# Shaping a minibinder against a Selenomonadaceae toxin

The starting design is a helical minibinder of 84 residues that lays its fourth helix across the strands and loops of its target, the toxin component of a Selenomonadaceae toxin-antitoxin system.

Target sequence: MYQCFPSYDLRKIQQTGYFITRTALMSAAELGFDADGIHEVIASMEQSHFYKSMTSKYNHKVWQDVYHVPFGEYLLYIKFTANDIVSDFWLLSFKEK

Starting design: DAEGTRIALREARRFLRRYYGRIPPGDRGAVRRVLLSVAEQFPLKLVREVLRRARAHIRRNGRLTLLDAKRTDIETLHDMEEND

A model of the two together, with the target as the first chain:
Amino acid sequence: MYQCFPSYDLRKIQQTGYFITRTALMSAAELGFDADGIHEVIASMEQSHFYKSMTSKYNHKVWQDVYHVPFGEYLLYIKFTANDIVSDFWLLSFKEK
Amino acid sequence: DAEGTRIALREARRFLRRYYGRIPPGDRGAVRRVLLSVAEQFPLKLVREVLRRARAHIRRNGRLTLLDAKRTDIETLHDMEEND
Repeated sequence: MYQCFPSYDLRKIQQTGYFITRTALMSAAELGFDADGIHEVIASMEQSHFYKSMTSKYNHKVWQDVYHVPFGEYLLYIKFTANDIVSDFWLLSFKEK
Repeated sequence: DAEGTRIALREARRFLRRYYGRIPPGDRGAVRRVLLSVAEQFPLKLVREVLRRARAHIRRNGRLTLLDAKRTDIETLHDMEEND
């Protein structure tokens, strides 16, 4: 399932913070970003970077927001979700588009 | 499906009984809620992988905190979508 608008508020993600998955951390490290670098990129994101929101194929109630984020020479694929059970934001993907 | 969900809940409850002492006292209610919700919402295959990873985490670290349980759910879901 897809939608052309975000499921999660980007400003809230930036303000409240988020957890970083091991996969996102490792992919970012391959591009030369440590945790501080990741936070810098996420802080630079704008609503206009939004690409699409889509549900997990294993749980159609779990939405994932995808952004395409220019940063320096990179065009980054960044994906967030939230845990509905405890309302935490999670960075799922941080990789080159 | 209803049968897969019944099996998943049984397996999640067995996990919670077996590893009760490995969950910090303050996290026990919340971890139970997280794992039972996973069992209700996800296919049996995914639930089994979540429980397998949670057991592995306990073997490596001795404990499963609330954050560990949440991370396990989120990462398992995403990994299986990406590598399926």

At one end of that helix, the binder's Leu67, Arg71 and Ile74 rest against the target's Trp90. At the other, its Leu77, Met80 and Glu81 gather around the target's Tyr58, joined by Pro43 and Leu46 from earlier in the chain.

All structures and binding effects here are computed estimates that only experiments could confirm. Each round makes replacements in the best binder so far, called the template.

## Round 1: R71M and E75D

Together, R71M and E75D are predicted to be deleterious. Met71 still lies on the target's Trp90 but cannot make arginine's hydrogen bond to the Ile20 backbone. The shorter Asp75 gives up packing on the target's Thr21 while gaining a salt bridge to Arg22. Neither replacement can be blamed individually, and the template stays.

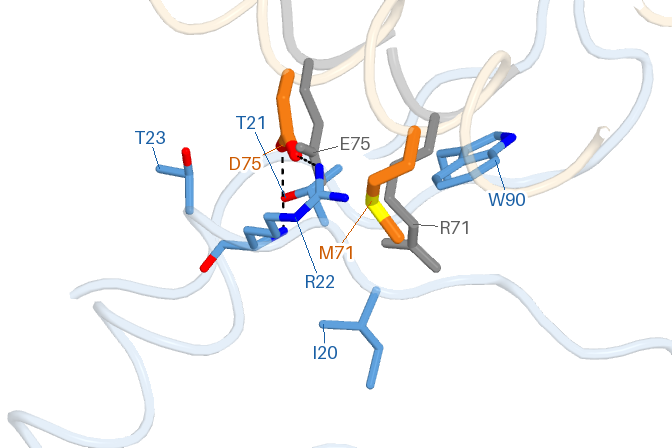
R71M and E75D near the target's Ile20, Thr21, Arg22 and Trp90, with old side chains gray, new ones orange and target residues blue. Here and below, any dashes link polar atoms that lie close in one sampled model; the text goes by what most predictions agree on, which may be fewer bonds.

## Round 2: E81D

With E81D, the binder is predicted to bind far more tightly. Aspartate keeps glutamate's hydrogen bonds to the target's Ser56, Gln64 and Lys57 backbone, though it no longer packs on Lys57 or Tyr58. Delivering the same charge on a shorter, less flexible arm may let the helix settle more comfortably. This design becomes the template.

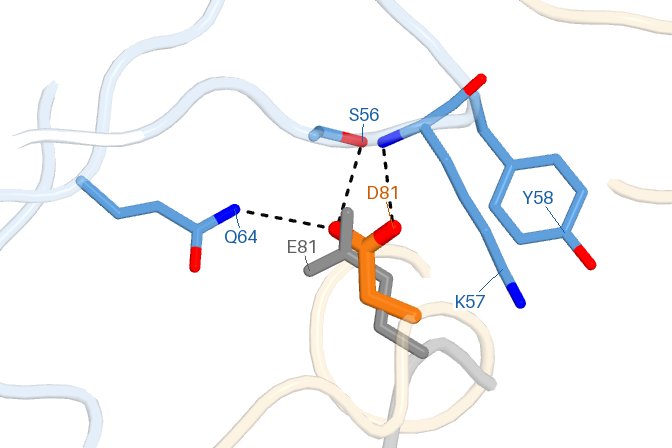
E81D beside the target's Ser56, Lys57, Tyr58 and Gln64.

## Round 3: Q41F

The calculation disfavors Q41F. In the current template, Gln41 packs on the target's Ile85, whereas phenylalanine only grazes Tyr58 and Asn59. A hydrophobic ring presumably offers little if it points away from the hydrophobic patch, and it is not kept.

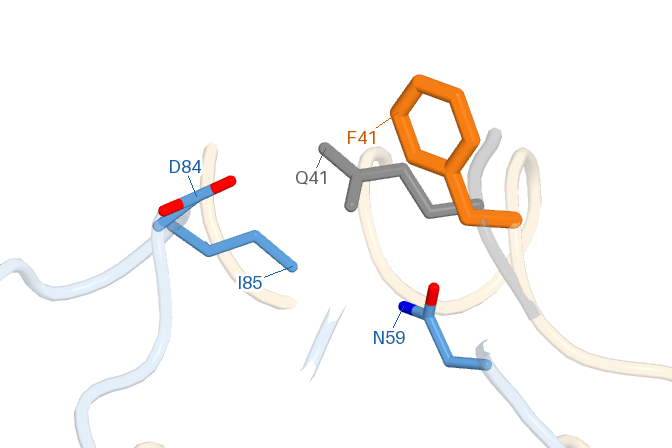
Q41F with the target's Asn59, Asp84 and Ile85.

## Round 4: F42Y and D84P

The pairing of F42Y and D84P is predicted to be neutral. Tyr42 meets the target's Asn59 just as phenylalanine does. Pro84 abandons the salt bridges that the template's Asp84 now makes with the target's Lys79 and Lys95, but the binder's Glu82 picks up Lys79, which may compensate. The template is unchanged.

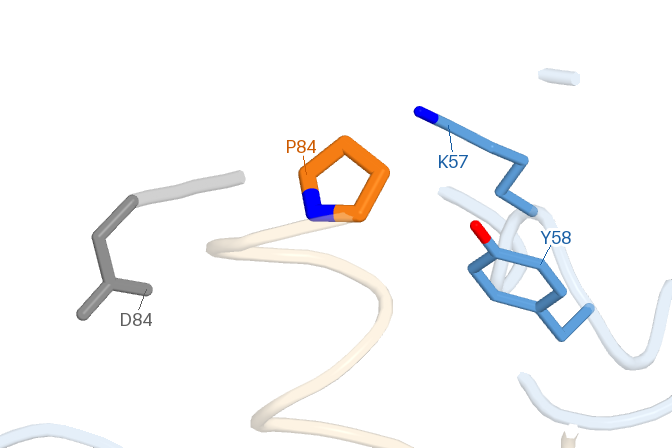
D84P near the target's Lys57 and Tyr58, with the old binder overlaid on the new pose.

## Round 5: V34F and D81E

Predicted affinity is much lower with V34F and D81E. Phe34 extends valine's contact with the target's Ile85 to Val86, and Glu81 again leans on Lys57 and Tyr58. Meanwhile, the binder's His78 and Asn83 lose their hydrogen bonds to the target's Lys79. Undoing round 2 is the likely cause, though Phe34 may contribute, and both are dropped.

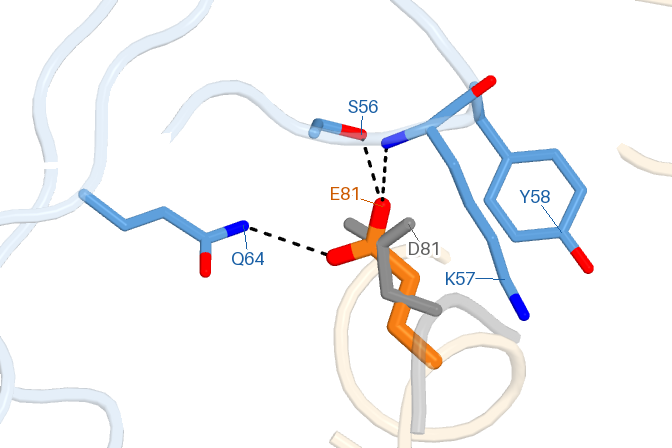
D81E among the target's Ser56, Lys57, Tyr58 and Gln64.

## Round 6: M80K and D84W

A binder carrying M80K and D84W is predicted to bind far worse. Lys80 still packs on the target's Tyr58, while Trp84 keeps touching Tyr77 and Lys95 but forms no salt bridges. The pair adds a positive charge and removes a negative one beside a lysine-rich surface, a plausible source of trouble. Neither is retained.

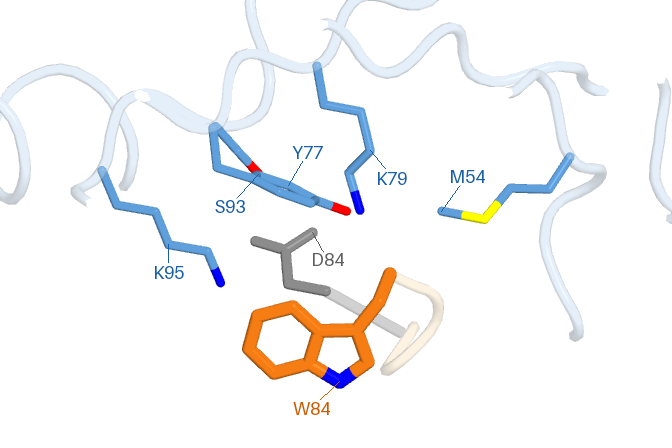
D84W with the target's Met54, Tyr77, Lys79, Ser93 and Lys95.

## Round 7: G29A and D73F

Combining G29A with D73F is predicted to be beneficial. Asp73 hardly reaches the target, but Phe73 packs on its Ile85 and Val86, nonpolar side chains that suit a ring better than a charge. Position 29 makes no steady contact either way, although alanine may stabilize the binder's second helix. The credit cannot be divided, and both enter the template.

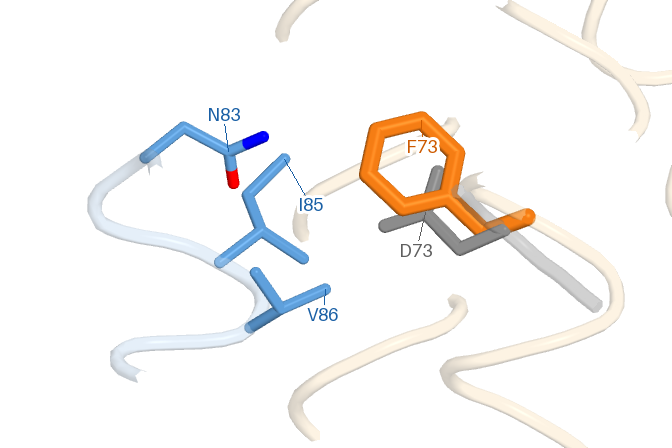
D73F next to the target's Asn83, Ile85 and Val86.

## Round 8: R71A

R71A leaves predicted affinity about the same. Arg71 packs on the target's Trp90 and Arg22, bringing like charges close together. Alanine still touches Trp90, so lost packing and relieved repulsion may roughly cancel. The template keeps arginine.

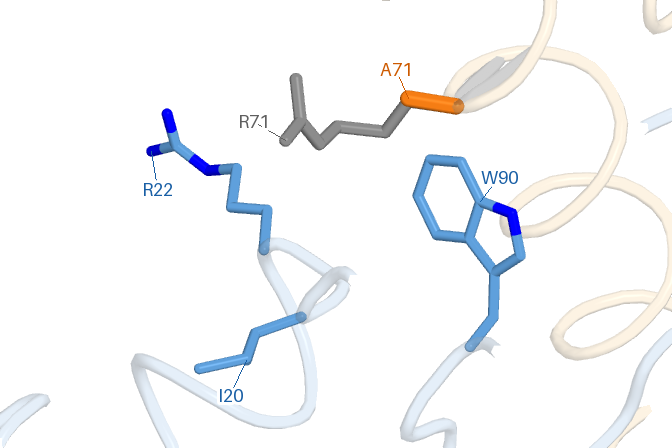
R71A near the target's Ile20, Arg22 and Trp90.

## Round 9: F73G and H78R

F73G with H78R is strongly disfavored by the calculation. Gly73 has no side chain to cover the target's Ile85 and Val86, and glycine tends to loosen helices. Arg78 keeps histidine's contacts with the target's Leu92 and Ser93, but loses the hydrogen bond to Lys79 and puts positive charge near Lys95. Either could be costly, and the template stands.

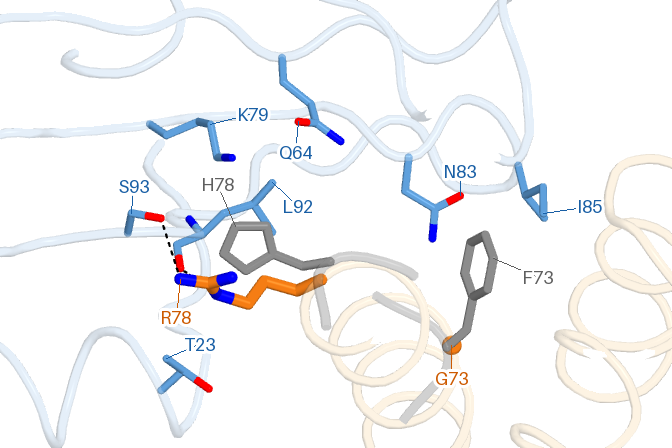
F73G and H78R with the target's Thr23, Lys79, Ile85, Leu92 and Ser93.

## Round 10: R71Q and D84Q

The predicted effect of R71Q and D84Q is neutral. Gln71 packs on the target's Thr21, Arg22 and Trp90 without the charge repulsion. Gln84 leaves the target's Lys79 and Lys95 to rest on Lys57. As in round 4, the Asp84 salt bridges look dispensable, at least alongside a second change. Neither replacement is adopted.

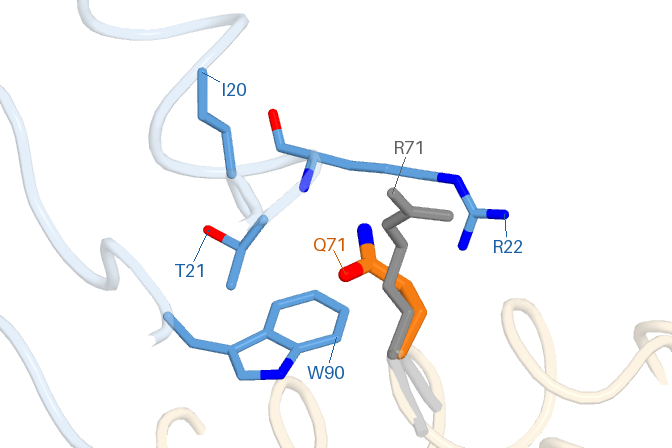
R71Q beside the target's Ile20, Thr21, Arg22 and Trp90.

## Round 11: K45W and D84E

With K45W and D84E, the design is predicted to bind more weakly. Trp45 packs on the target's Tyr58, as lysine already does. Glu84 holds the salt bridge to the target's Lys95 but lets go of Lys79, Tyr77 and Ser93. Since losing those contacts is tolerated in other rounds, they do not clearly explain the result. The template stays.

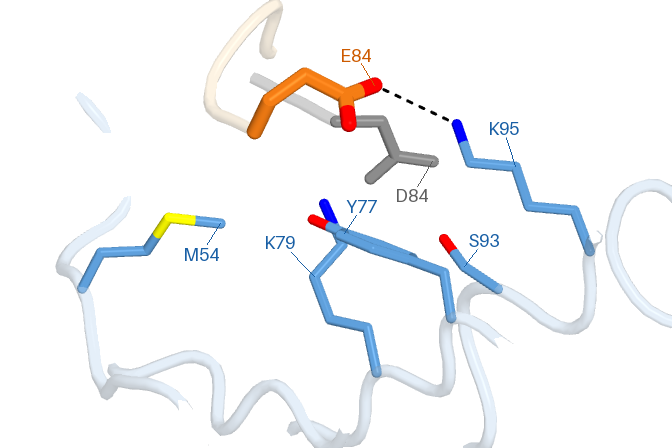
D84E with the target's Met54, Tyr77, Lys79, Ser93 and Lys95.

## Round 12: D81N

D81N is predicted to be strongly deleterious. Asparagine is almost the same size as aspartate and still bonds to the target's Lys57 backbone, but loses the hydrogen bond to Ser56 and the packing on Tyr58. Taken with the glutamate results, this suggests the site wants both short reach and negative charge. Asp81 remains.

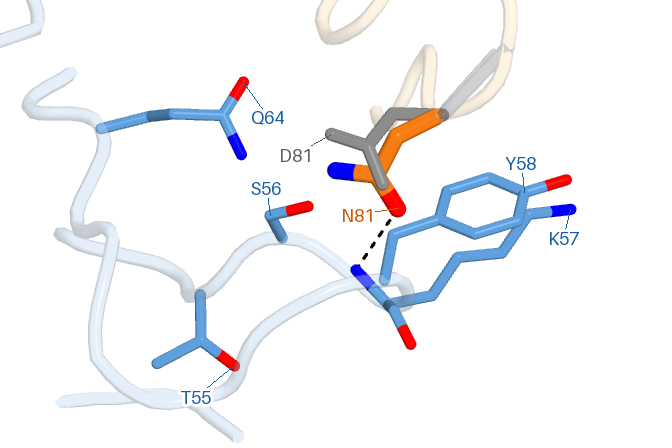
D81N near the target's Thr55, Ser56, Lys57, Tyr58 and Gln64.

## Round 13: L77E

Predicted affinity falls with L77E. Leucine packs on the target's Tyr58, while glutamate instead hydrogen-bonds to Ser56, and the binder's Asp81 loses its own hold on that serine. The new acid seems to compete with its neighbor while sacrificing a hydrophobic contact, and it is set aside.

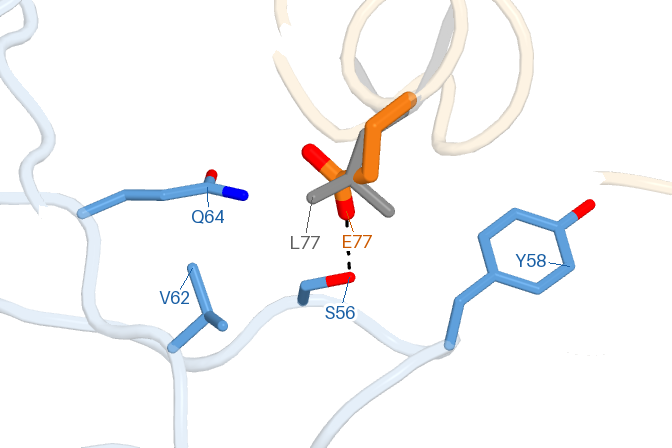
L77E among the target's Ser56, Tyr58, Val62 and Gln64.

## Round 14: F42K and E75V

F42K together with E75V is predicted to bind far worse. In the template, Phe42 packs on the target's Tyr58, Asn59 and Ile85, and Glu75 forms a salt bridge with Arg22. The variant cannot be placed on the target with confidence, so its contacts are unknown. Disturbing two separate patches at once may be too much, and the template is retained.

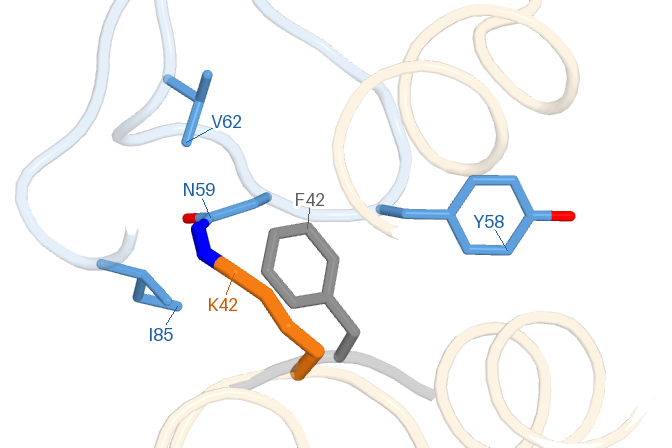
F42K with the target's Tyr58, Asn59, Val62 and Ile85.

## Round 15: I74V

The calculation is essentially indifferent to I74V. Valine is one carbon smaller than isoleucine, yet packs on the same target residues, Val86 and Trp90. A compact, branched hydrophobic side chain appears sufficient, and the template keeps Ile74.

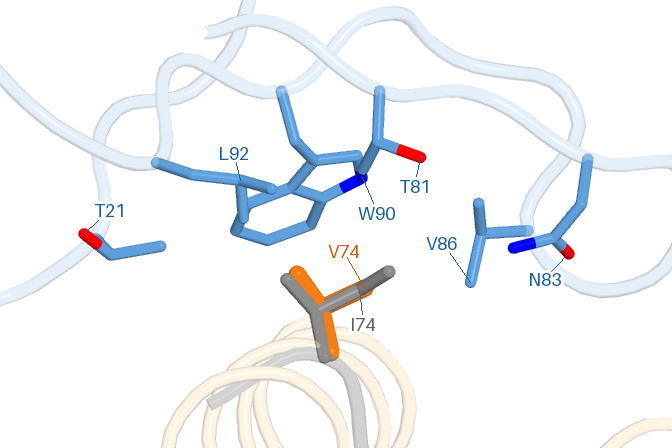
I74V near the target's Thr21, Val86, Trp90 and Leu92.

## Round 16: E75R

For E75R, predicted affinity is far lower. Glutamate packs on the target's Thr21 and Arg22, engaging both the backbone and the charge of the latter. Arginine merely brushes Arg22 and Thr23. Other variants lose the salt bridge without penalty, so repulsion and the broader loss of contact are likelier explanations. Glu75 stays.

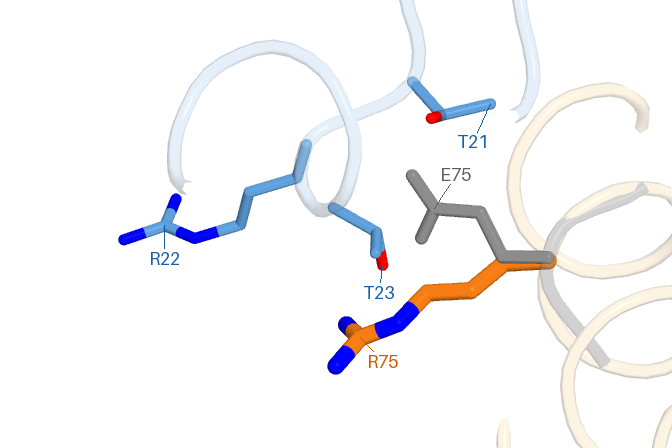
E75R beside the target's Thr21, Arg22 and Thr23.

## Round 17: I74M

I74M is predicted to bind more weakly. Methionine reaches the same target residues, Val86 and Trp90, while the binder's His78 loses its hydrogen bond to Lys79. The contacts explain little, but a long, flexible chain may fit less snugly than branched isoleucine or valine. It is not carried forward.

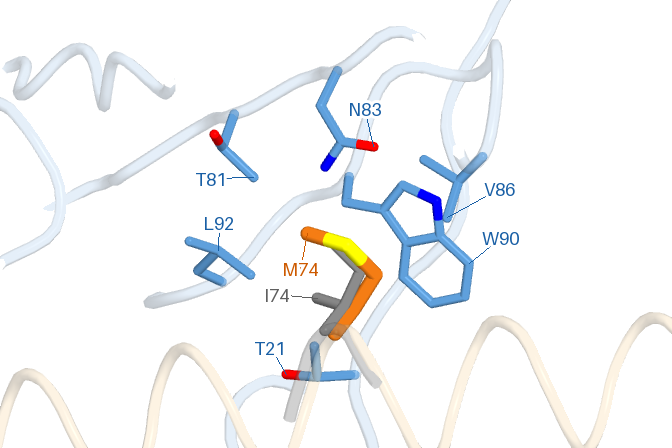
I74M near the target's Thr21, Val86, Trp90 and Leu92.

## Round 18: F73D and M80L

The calculation heavily disfavors F73D with M80L. Leu80 preserves methionine's packing on the target's Tyr58. Asp73, however, loses the ring's grip on the target's Ile85 and Val86, and the binder's Phe42 slips off Tyr58 and Ile85. This fits rounds 7 and 9 in pointing to Phe73, although none changes it alone. The template is unchanged.

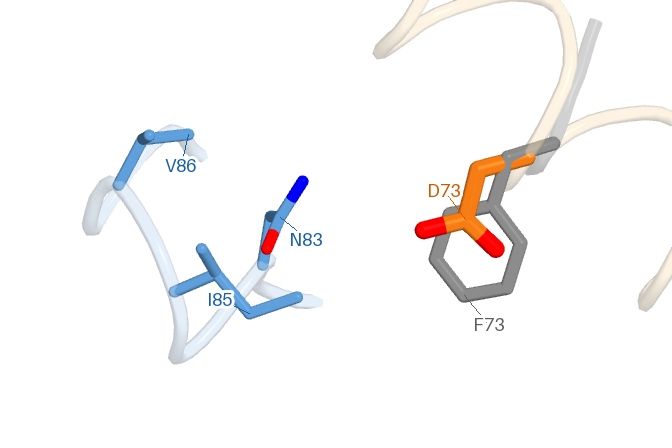
F73D next to the target's Asn83, Ile85 and Val86.

## The resulting design

The best design is the template from round 7, carrying G29A, D73F and E81D. It is predicted to bind far better than the start, with a confidently modelled interface.

Final design: DAEGTRIALREARRFLRRYYGRIPPGDRAAVRRVLLSVAEQFPLKLVREVLRRARAHIRRNGRLTLLDAKRTFIETLHDMDEND

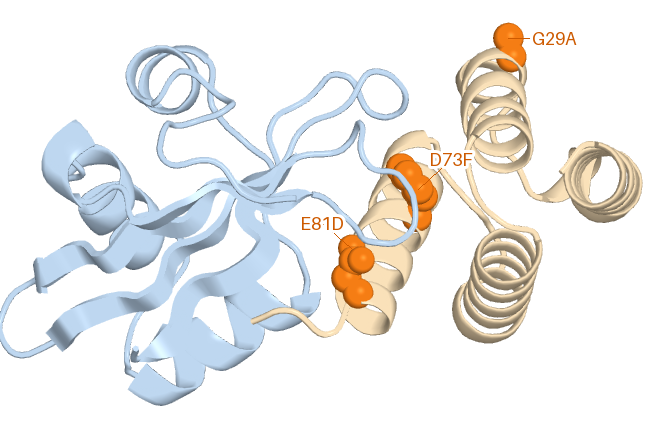
The whole final complex, with the target pale blue, the binder pale orange and side chains that differ from the start as orange spheres.

## What this target wants from a binder

The predictions favor acids at two binder positions. Position 81 does best with aspartate against the target's Ser56 and Lys57, ahead of both longer glutamate and uncharged asparagine. Position 75 suits glutamate facing the target's Arg22.

They also favor hydrophobic packing through the middle: leucine at 77 on the target's Tyr58, isoleucine or valine at 74 on Val86 and Trp90, and probably phenylalanine at 73 on Ile85 and Val86. An aromatic ring at 42 and histidine at 78 look worth keeping, though they change only in pairs. Position 71 is more forgiving, as 84 appears to be with proline or glutamine.

The calculations argue against an acid at 77, methionine at 74 and phenylalanine at 41. They also caution against new positive charge near the target's lysines and Arg22: every variant that introduces a lysine or arginine is predicted to bind far worse, though only E75R shows this on its own.